Designing a helical minibinder against TssE

A surface that mixes charged side chains, aromatic rings and exposed backbone poses an awkward chemical problem: a binder must cover the greasy parts while replacing the water it strips from the polar ones. Our example was such a site on TssE, a type VI secretion system baseplate subunit from Desulfobotulus. None of these binders was made or assayed, and all structures and outcomes were computed.

The target sequence was: MALFRKFSRAPGSLSEEQQEIKDIVEHLNAILNTKKHYGSPLGNLGMEDLSHYRSKAAIGNIIMEEIRYNIENFEPRLEIVSIEHLEKETPMHLFFRLSCRLLGRSQEMEVVFDSASSFFRLNQAGR

The starting binder, 65 residues long, was: MEAERREARRKLLSYLDLFVVNAEKLERKLRRGEISPEQAENFIDILLYHAEEAREYFRRWREAA

Backbone model:
Amino acid sequence: MALFRKFSRAPGSLSEEQQEIKDIVEHLNAILNTKKHYGSPLGNLGMEDLSHYRSKAAIGNIIMEEIRYNIENFEPRLEIVSIEHLEKETPMHLFFRLSCRLLGRSQEMEVVFDSASSFFRLNQAGR
Amino acid sequence: MEAERREARRKLLSYLDLFVVNAEKLERKLRRGEISPEQAENFIDILLYHAEEAREYFRRWREAA
Repeated sequence: MALFRKFSRAPGSLSEEQQEIKDIVEHLNAILNTKKHYGSPLGNLGMEDLSHYRSKAAIGNIIMEEIRYNIENFEPRLEIVSIEHLEKETPMHLFFRLSCRLLGRSQEMEVVFDSASSFFRLNQAGR
Repeated sequence: MEAERREARRKLLSYLDLFVVNAEKLERKLRRGEISPEQAENFIDILLYHAEEAREYFRRWREAA
């Protein structure tokens, strides 16, 4: 299946590449925070089930599956290389590093999940 | 502005491309019986989001001076 080849025809100036990355970040933030129906790994758990989890590691695995699900299904411009759960000393937030490729070029994104609100924030790494 | 019109057109095309790709993916999954009703509803919600964004950028493109 050809994926968005229109977006890759002319990997021109740095401005065009940065614009595409910005577009993808905006798209991912929107789709990760869409929660109308229970058809994704996190959605299938529901908000009440998430509150019953005891460890950041268990929640982290579910969130990594949610990130993978949304990208593989809805963001065809990215290929996931790895998703890493980062250990941080914050009680209500989980941190992840998403390593991916955009049209063969390596990209890294940082994802923060707020477990109290079930809200994602995704940004290009180093931002 | 001319730059605003170009950017609106670019975003419009981007969301149309996302819509087409994901609509084709949903269609294939339905034909193959490889998707649950809940998962299909999730796809429908994402398609609606893409369509709404396309409509918004169409308005900006139309109204850019």

In the starting model, the binder's first helix formed salt bridges from Arg10 and Lys11 to an acidic patch on the target, while its second helix lay across target His27, Tyr69, Phe74 and the loop around His37. Every change below was in the binder, and each mutant was compared with the parent sequence, meaning the best design up to that point.

Mutant 1. With p.Gln39Asp, affinity was estimated to be lower than that of the parent sequence. The glutamine, in the second helix, had rested against target Gly39. The shorter aspartate hydrogen-bonded to target Tyr69 instead, and binder Asp17 lost touch with target Phe7. The new bond apparently did not repay those losses, and the change was dropped.

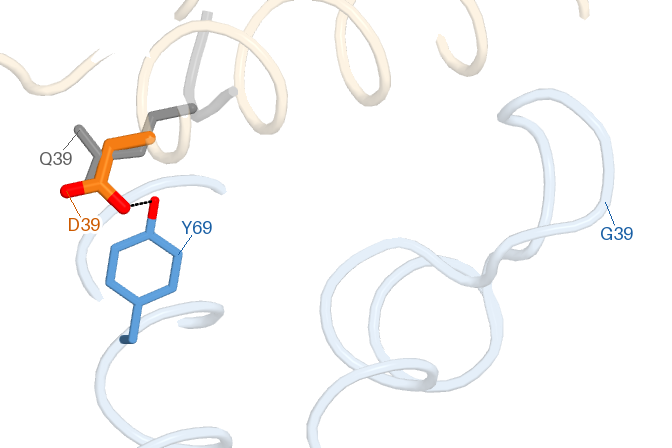
The p.Gln39Asp change beside target Gly39 and Tyr69, with the old side chain in gray, the new one in orange and target residues in blue. In every panel, a dashed line is a polar contact in that particular model; the text counts only contacts that most of the models share.

Mutant 2. For the binder carrying p.Arg9Leu, predicted association was favored over the parent sequence. Neither side chain at this first-helix position touched the target consistently, so any effect was presumably indirect. Elsewhere, binder Asn22 and Asn42 gained hydrogen bonds to the backbone of target Phe74 and His37, respectively, and binder Ile46 reached target Thr34. This became the parent sequence.

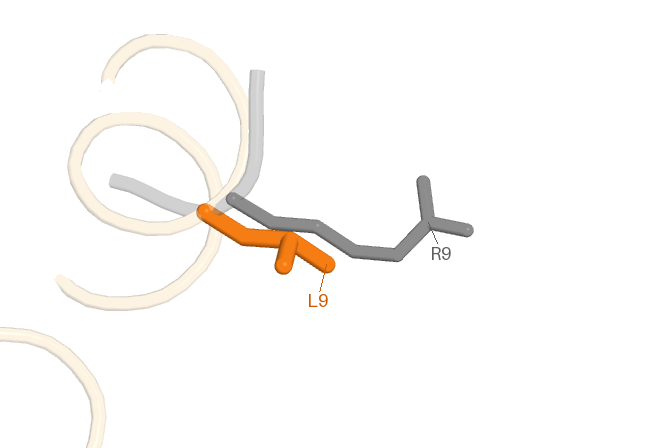
The p.Arg9Leu change, with no target residue near enough to draw.

Mutant 3. When p.Asn42Asp was introduced, modelled binding declined sharply. The asparagine, in the second helix, had leaned on target Lys36 and hydrogen-bonded to Tyr69 and the backbone of His37. The mutant could not be placed reliably on the target. Aspartate lacks the amide's hydrogen-bond donor and perhaps could not take over that particular arrangement. The parent sequence stayed.

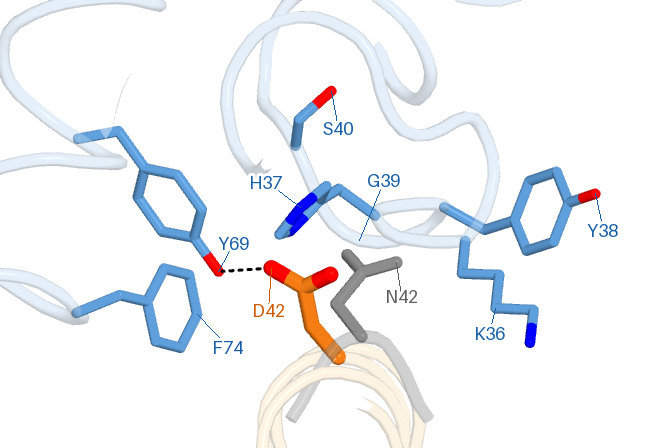
The p.Asn42Asp change beside target Tyr69 and the loop from Lys36 to Ser40.

Mutant 4. The variant combining p.Met1Ser, p.Asn42Asp and p.Ile46Val was expected to bind more strongly than the parent sequence. This time Asp42 settled against target His37 and Tyr38, hydrogen-bonding to Tyr69 and to the backbone of Tyr38 and Gly39, as suits a carboxylate facing backbone NH groups. One turn along, Val46 kept target Phe74 but gave up Ile31 and Thr34. Position 1 made no lasting contact. The smaller valine may have let the aspartate settle, although no change could be credited alone. All three were carried forward.

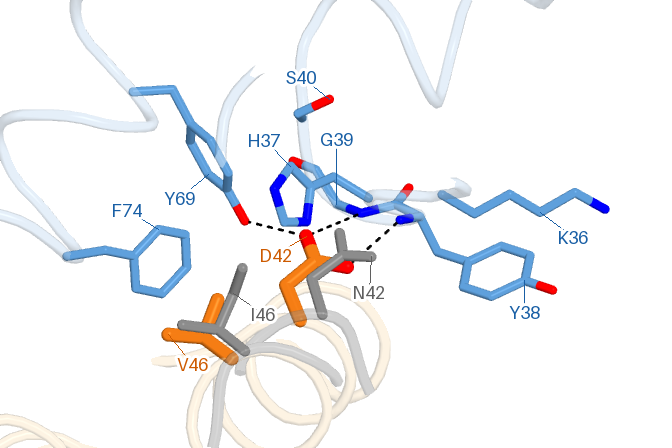
The p.Asn42Asp and p.Ile46Val changes near target His37, Tyr38, Gly39, Tyr69 and Phe74.

Mutant 5. With p.Asp42Asn and p.Val46Tyr, affinity was estimated to be far below that of the parent sequence. Tyr46 touched target Ile31, Thr34 and Phe74 and hydrogen-bonded to Asn70 and the Ile31 backbone. Asn42, however, kept only its bond to target Tyr69. The ring's extra contacts probably could not replace the hold on the loop, and both changes were discarded.

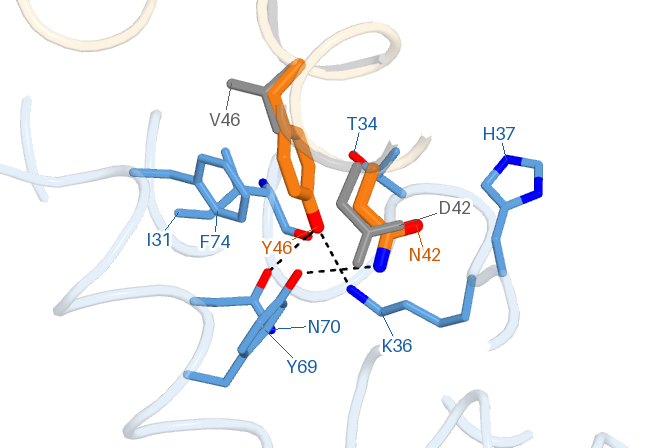
The p.Asp42Asn and p.Val46Tyr changes among target Ile31, Thr34, Tyr69, Asn70 and Phe74.

Mutant 6. For the binder carrying p.Asn22Thr and p.Leu26Phe, both in the first helix, computed association was favored over the parent sequence. Position 22 traded a hydrogen bond to the backbone of target Phe74 for packing against that residue, plausibly through threonine's methyl group. Binder Lys25 also came to lie against target Asn73. Position 26 had no persistent target contact before or after. The pair, whose effects were not separated, entered the parent sequence.

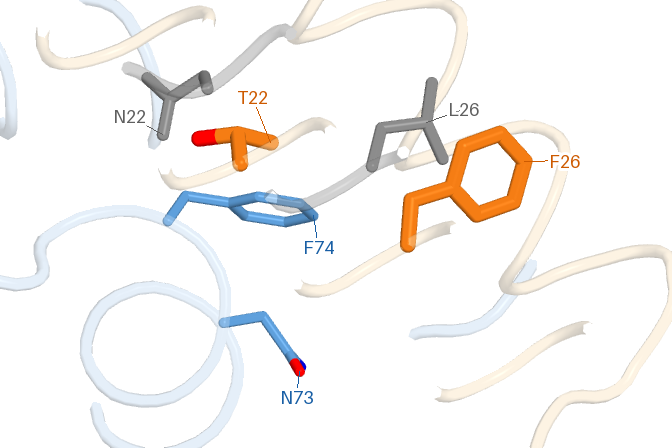
The p.Asn22Thr and p.Leu26Phe changes with target Asn73 and Phe74.

Mutant 7. When p.Tyr57His was introduced, predicted binding held steady. Neither ring at this second-helix position engaged the target, which probably explained the indifference. Tyrosine was retained.

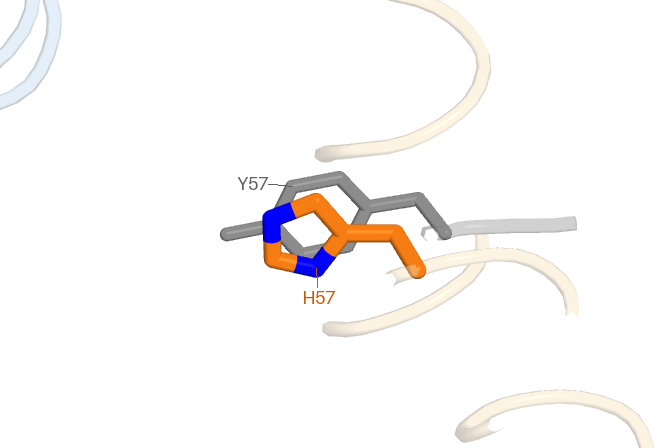
The p.Tyr57His change, with no target residue close enough to show.

Mutant 8. The p.Val46Ile variant was expected to bind on par with the parent sequence. Valine had touched only target Phe74, whereas isoleucine also reached Ile31, Lys35 and His37, to no evident benefit. Asp42 could therefore coexist with Ile46 in this background, so crowding by isoleucine could not fully explain mutant 3. Valine stayed.

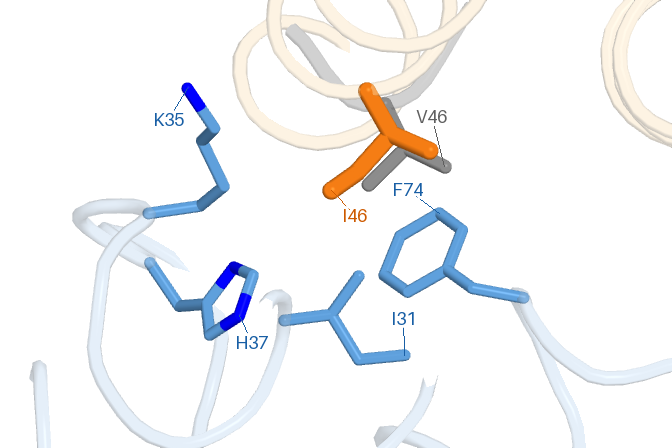
The p.Val46Ile change among target Ile31, Lys35, His37 and Phe74.

Mutant 9. With p.Lys29Met, p.Gln39Phe and p.Asp45Glu, estimated affinity was lower than that of the parent sequence. Phe39 met target Gly39 and Tyr69 just as glutamine had, and the longer Glu45 turned a glancing contact with target Lys36 into a closer one. Met29 lost the lysine's faint contact with target Asn73, and binder Lys25 lost both its packing and its backbone hydrogen bond there. Letting go of Asn73 may have been the cost. None of the changes was kept.

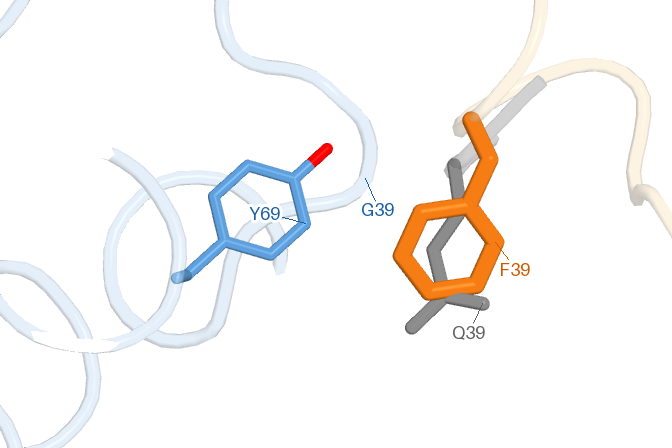
The p.Gln39Phe change beside target Gly39 and Tyr69.

Mutant 10. For the binder carrying p.Glu7Lys, p.Lys25Glu and p.Val46Phe, predicted association was strongly disfavored relative to the parent sequence. No trustworthy arrangement of the complex emerged. Glu7 had only grazed target Gln19, but Lys25 had hydrogen-bonded to the backbone of target Glu72 and Asn73, and glutamate cannot donate to carbonyls. Phenylalanine may also have crowded valine's place beside target Phe74. The blame could not be divided, and the set was dropped.

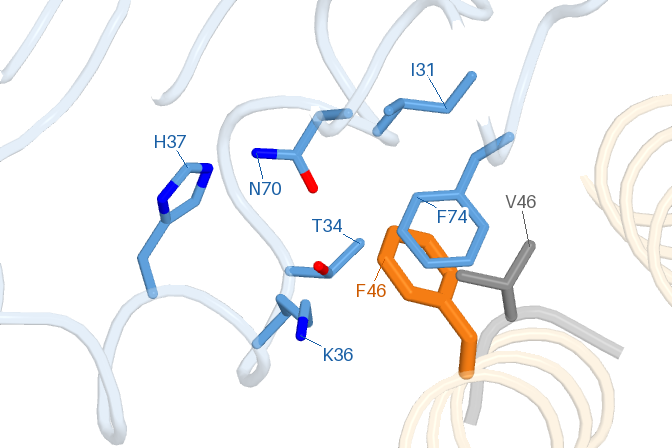
The p.Val46Phe change near target Ile31, Thr34, Asn70 and Phe74.

Mutant 11. When p.Gln39Met and p.Glu41Gln were introduced, modelled binding was about the same. Met39 still lay against target Gly39 and Tyr69, and Gln41 against target Tyr38, suggesting that these contacts needed neither the amide at 39 nor the charge at 41. The parent sequence stood.

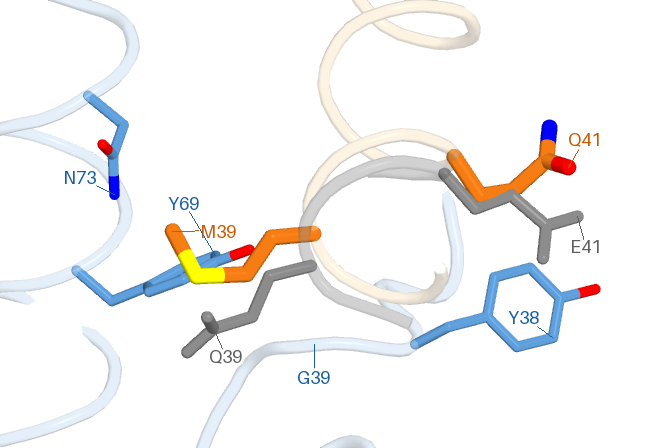
The p.Gln39Met and p.Glu41Gln changes near target Tyr38, Gly39 and Tyr69.

Mutant 12. The p.Asp42Ser variant was expected to bind more weakly than the parent sequence. Serine kept the hydrogen bond to target Tyr69 and touched Gly39, but lost the contact with His37 and the bonds to the Tyr38 and Gly39 backbone. A short hydroxyl side chain apparently could not bridge the tyrosine and the loop backbone. Aspartate remained.

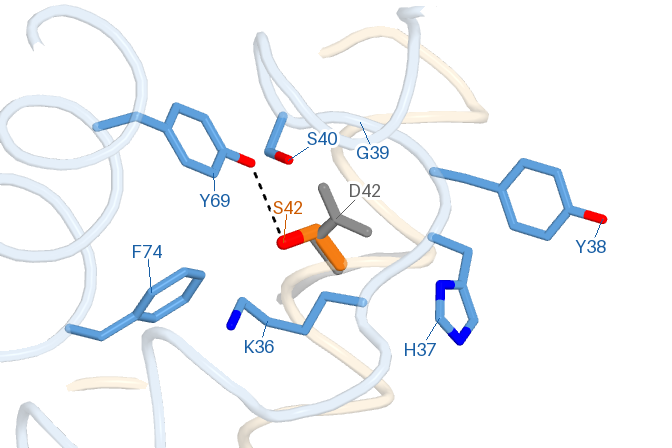
The p.Asp42Ser change beside target His37, Tyr38, Gly39 and Tyr69.

Mutant 13. With p.Leu18Met and p.Val46Leu, affinity was estimated to be much lower than that of the parent sequence. The binder's position on the target became uncertain. Leu18, in the first helix, had nestled among target His27, Pro76 and Arg77, and Val46 against Phe74. Both replacements were still hydrophobic, so shape probably mattered at one or both sites. Neither was adopted.

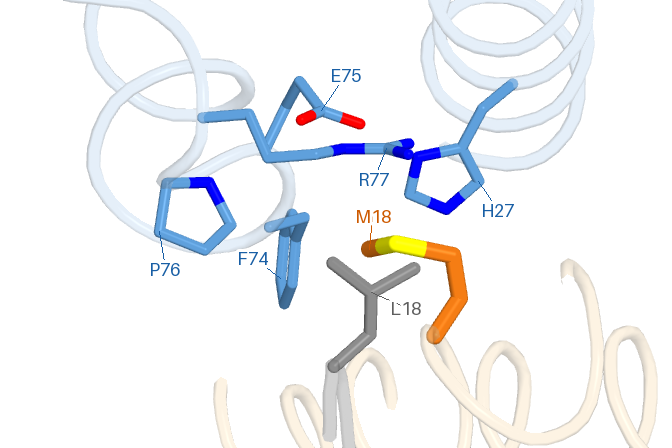
The p.Leu18Met change among target His27, Pro76 and Arg77.

Mutant 14. For the binder carrying p.Gln39Glu, computed association was on par with the parent sequence. Glutamate kept target Gly39 but lost Tyr69, while binder Asp42 gained contact with target Tyr38. Negative charge was thus tolerable here, hinting that the aspartate in mutant 1 suffered from its shortness or its different background. Glutamine stayed.

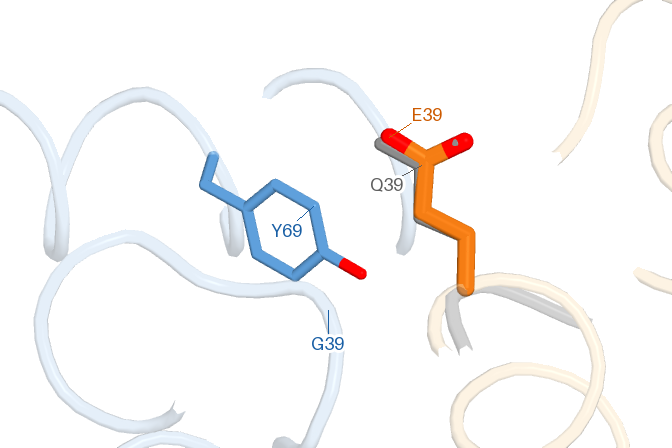
The p.Gln39Glu change beside target Gly39 and Tyr69.

Mutant 15. When p.Lys11Tyr, p.Asp42Thr and p.Phe43Val were introduced, predicted binding declined steeply. The complex could not be modelled with confidence. Gone were the lysine that paired with target Asp23 and Glu26, the carboxylate that held the target loop, and the ring that covered target Asn73 and Phe74. Any of these losses might have been responsible, and all three changes were discarded.

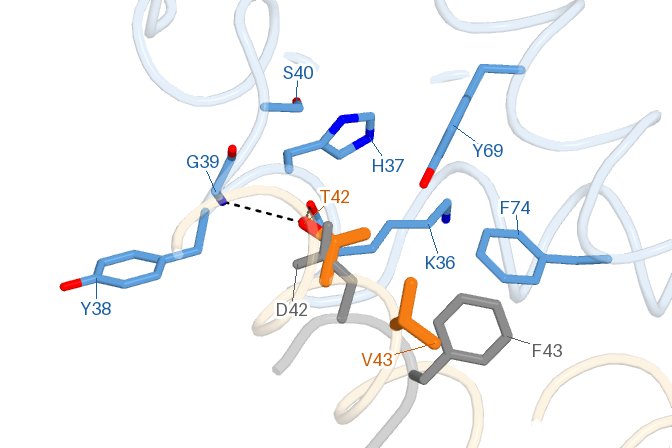
The p.Asp42Thr and p.Phe43Val changes near target Tyr38, Gly39, Tyr69 and Phe74.

Mutant 16. The p.Val46Arg variant was expected to bind far more weakly than the parent sequence. Arginine touched target Ile31 and Phe74 and hydrogen-bonded to Thr34, but binder Asp42 lost its bonds to the Tyr38 and Gly39 backbone, and binder Gln39 left target Gly39. A long, charged side chain in this largely nonpolar spot seemed to dislodge its neighbors from the loop. It was not kept.

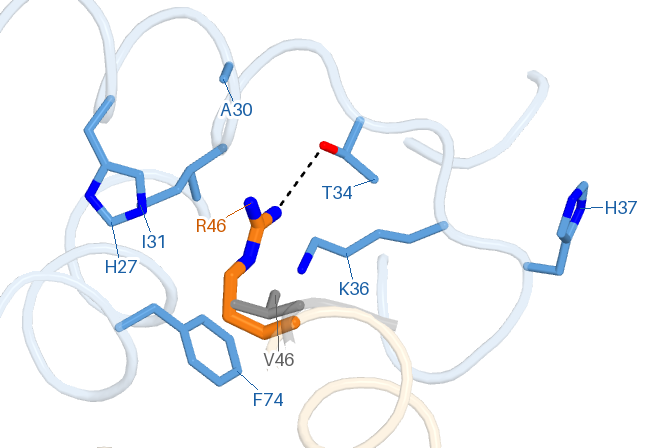
The p.Val46Arg change among target Ile31, Thr34, His37 and Phe74.

The best design overall was mutant 6, which carried p.Met1Ser, p.Arg9Leu, p.Asn22Thr, p.Leu26Phe, p.Asn42Asp and p.Ile46Val. Its interface was modelled confidently, and it was predicted to bind far better than the starting binder.

Its sequence was: SEAERREALRKLLSYLDLFVVTAEKFERKLRRGEISPEQAEDFIDVLLYHAEEAREYFRRWREAA

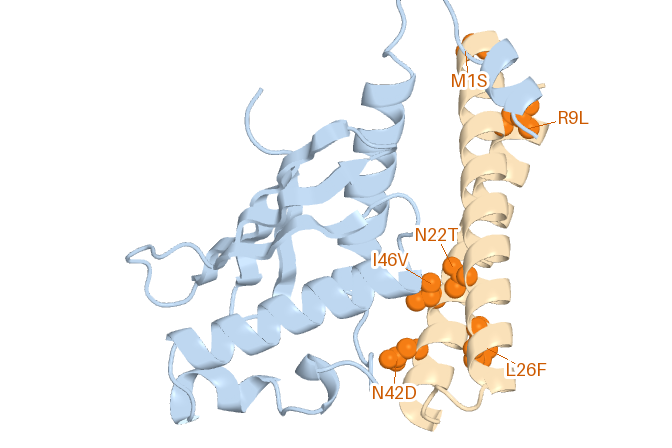
The final complex, with the target in pale blue, the binder in pale orange and side chains that differ from the start as orange spheres.

What, then, did this target want? The predictions favored a binder with Asp42 bridging target Tyr69 and the Tyr38 and Gly39 backbone, although that aspartate paid off only in company with other changes. Around target Phe74 they favored a compact, beta-branched valine or isoleucine at binder position 46, alongside Thr22 and Phe43. The favored design also kept Arg10 and Lys11 against the target's acidic patch, Leu18 against His27 and Pro76, and Lys25 donating to the Glu72 and Asn73 backbone, though none of these was tested alone.

Binder positions 39, 41 and 57 allowed some latitude. The predictions argued against aspartate at 39, serine at 42 and arginine at 46, and, less directly, against leucine or aromatic rings at 46. Above all, they disfavored extra contacts that came at the expense of the hold on the target's loop.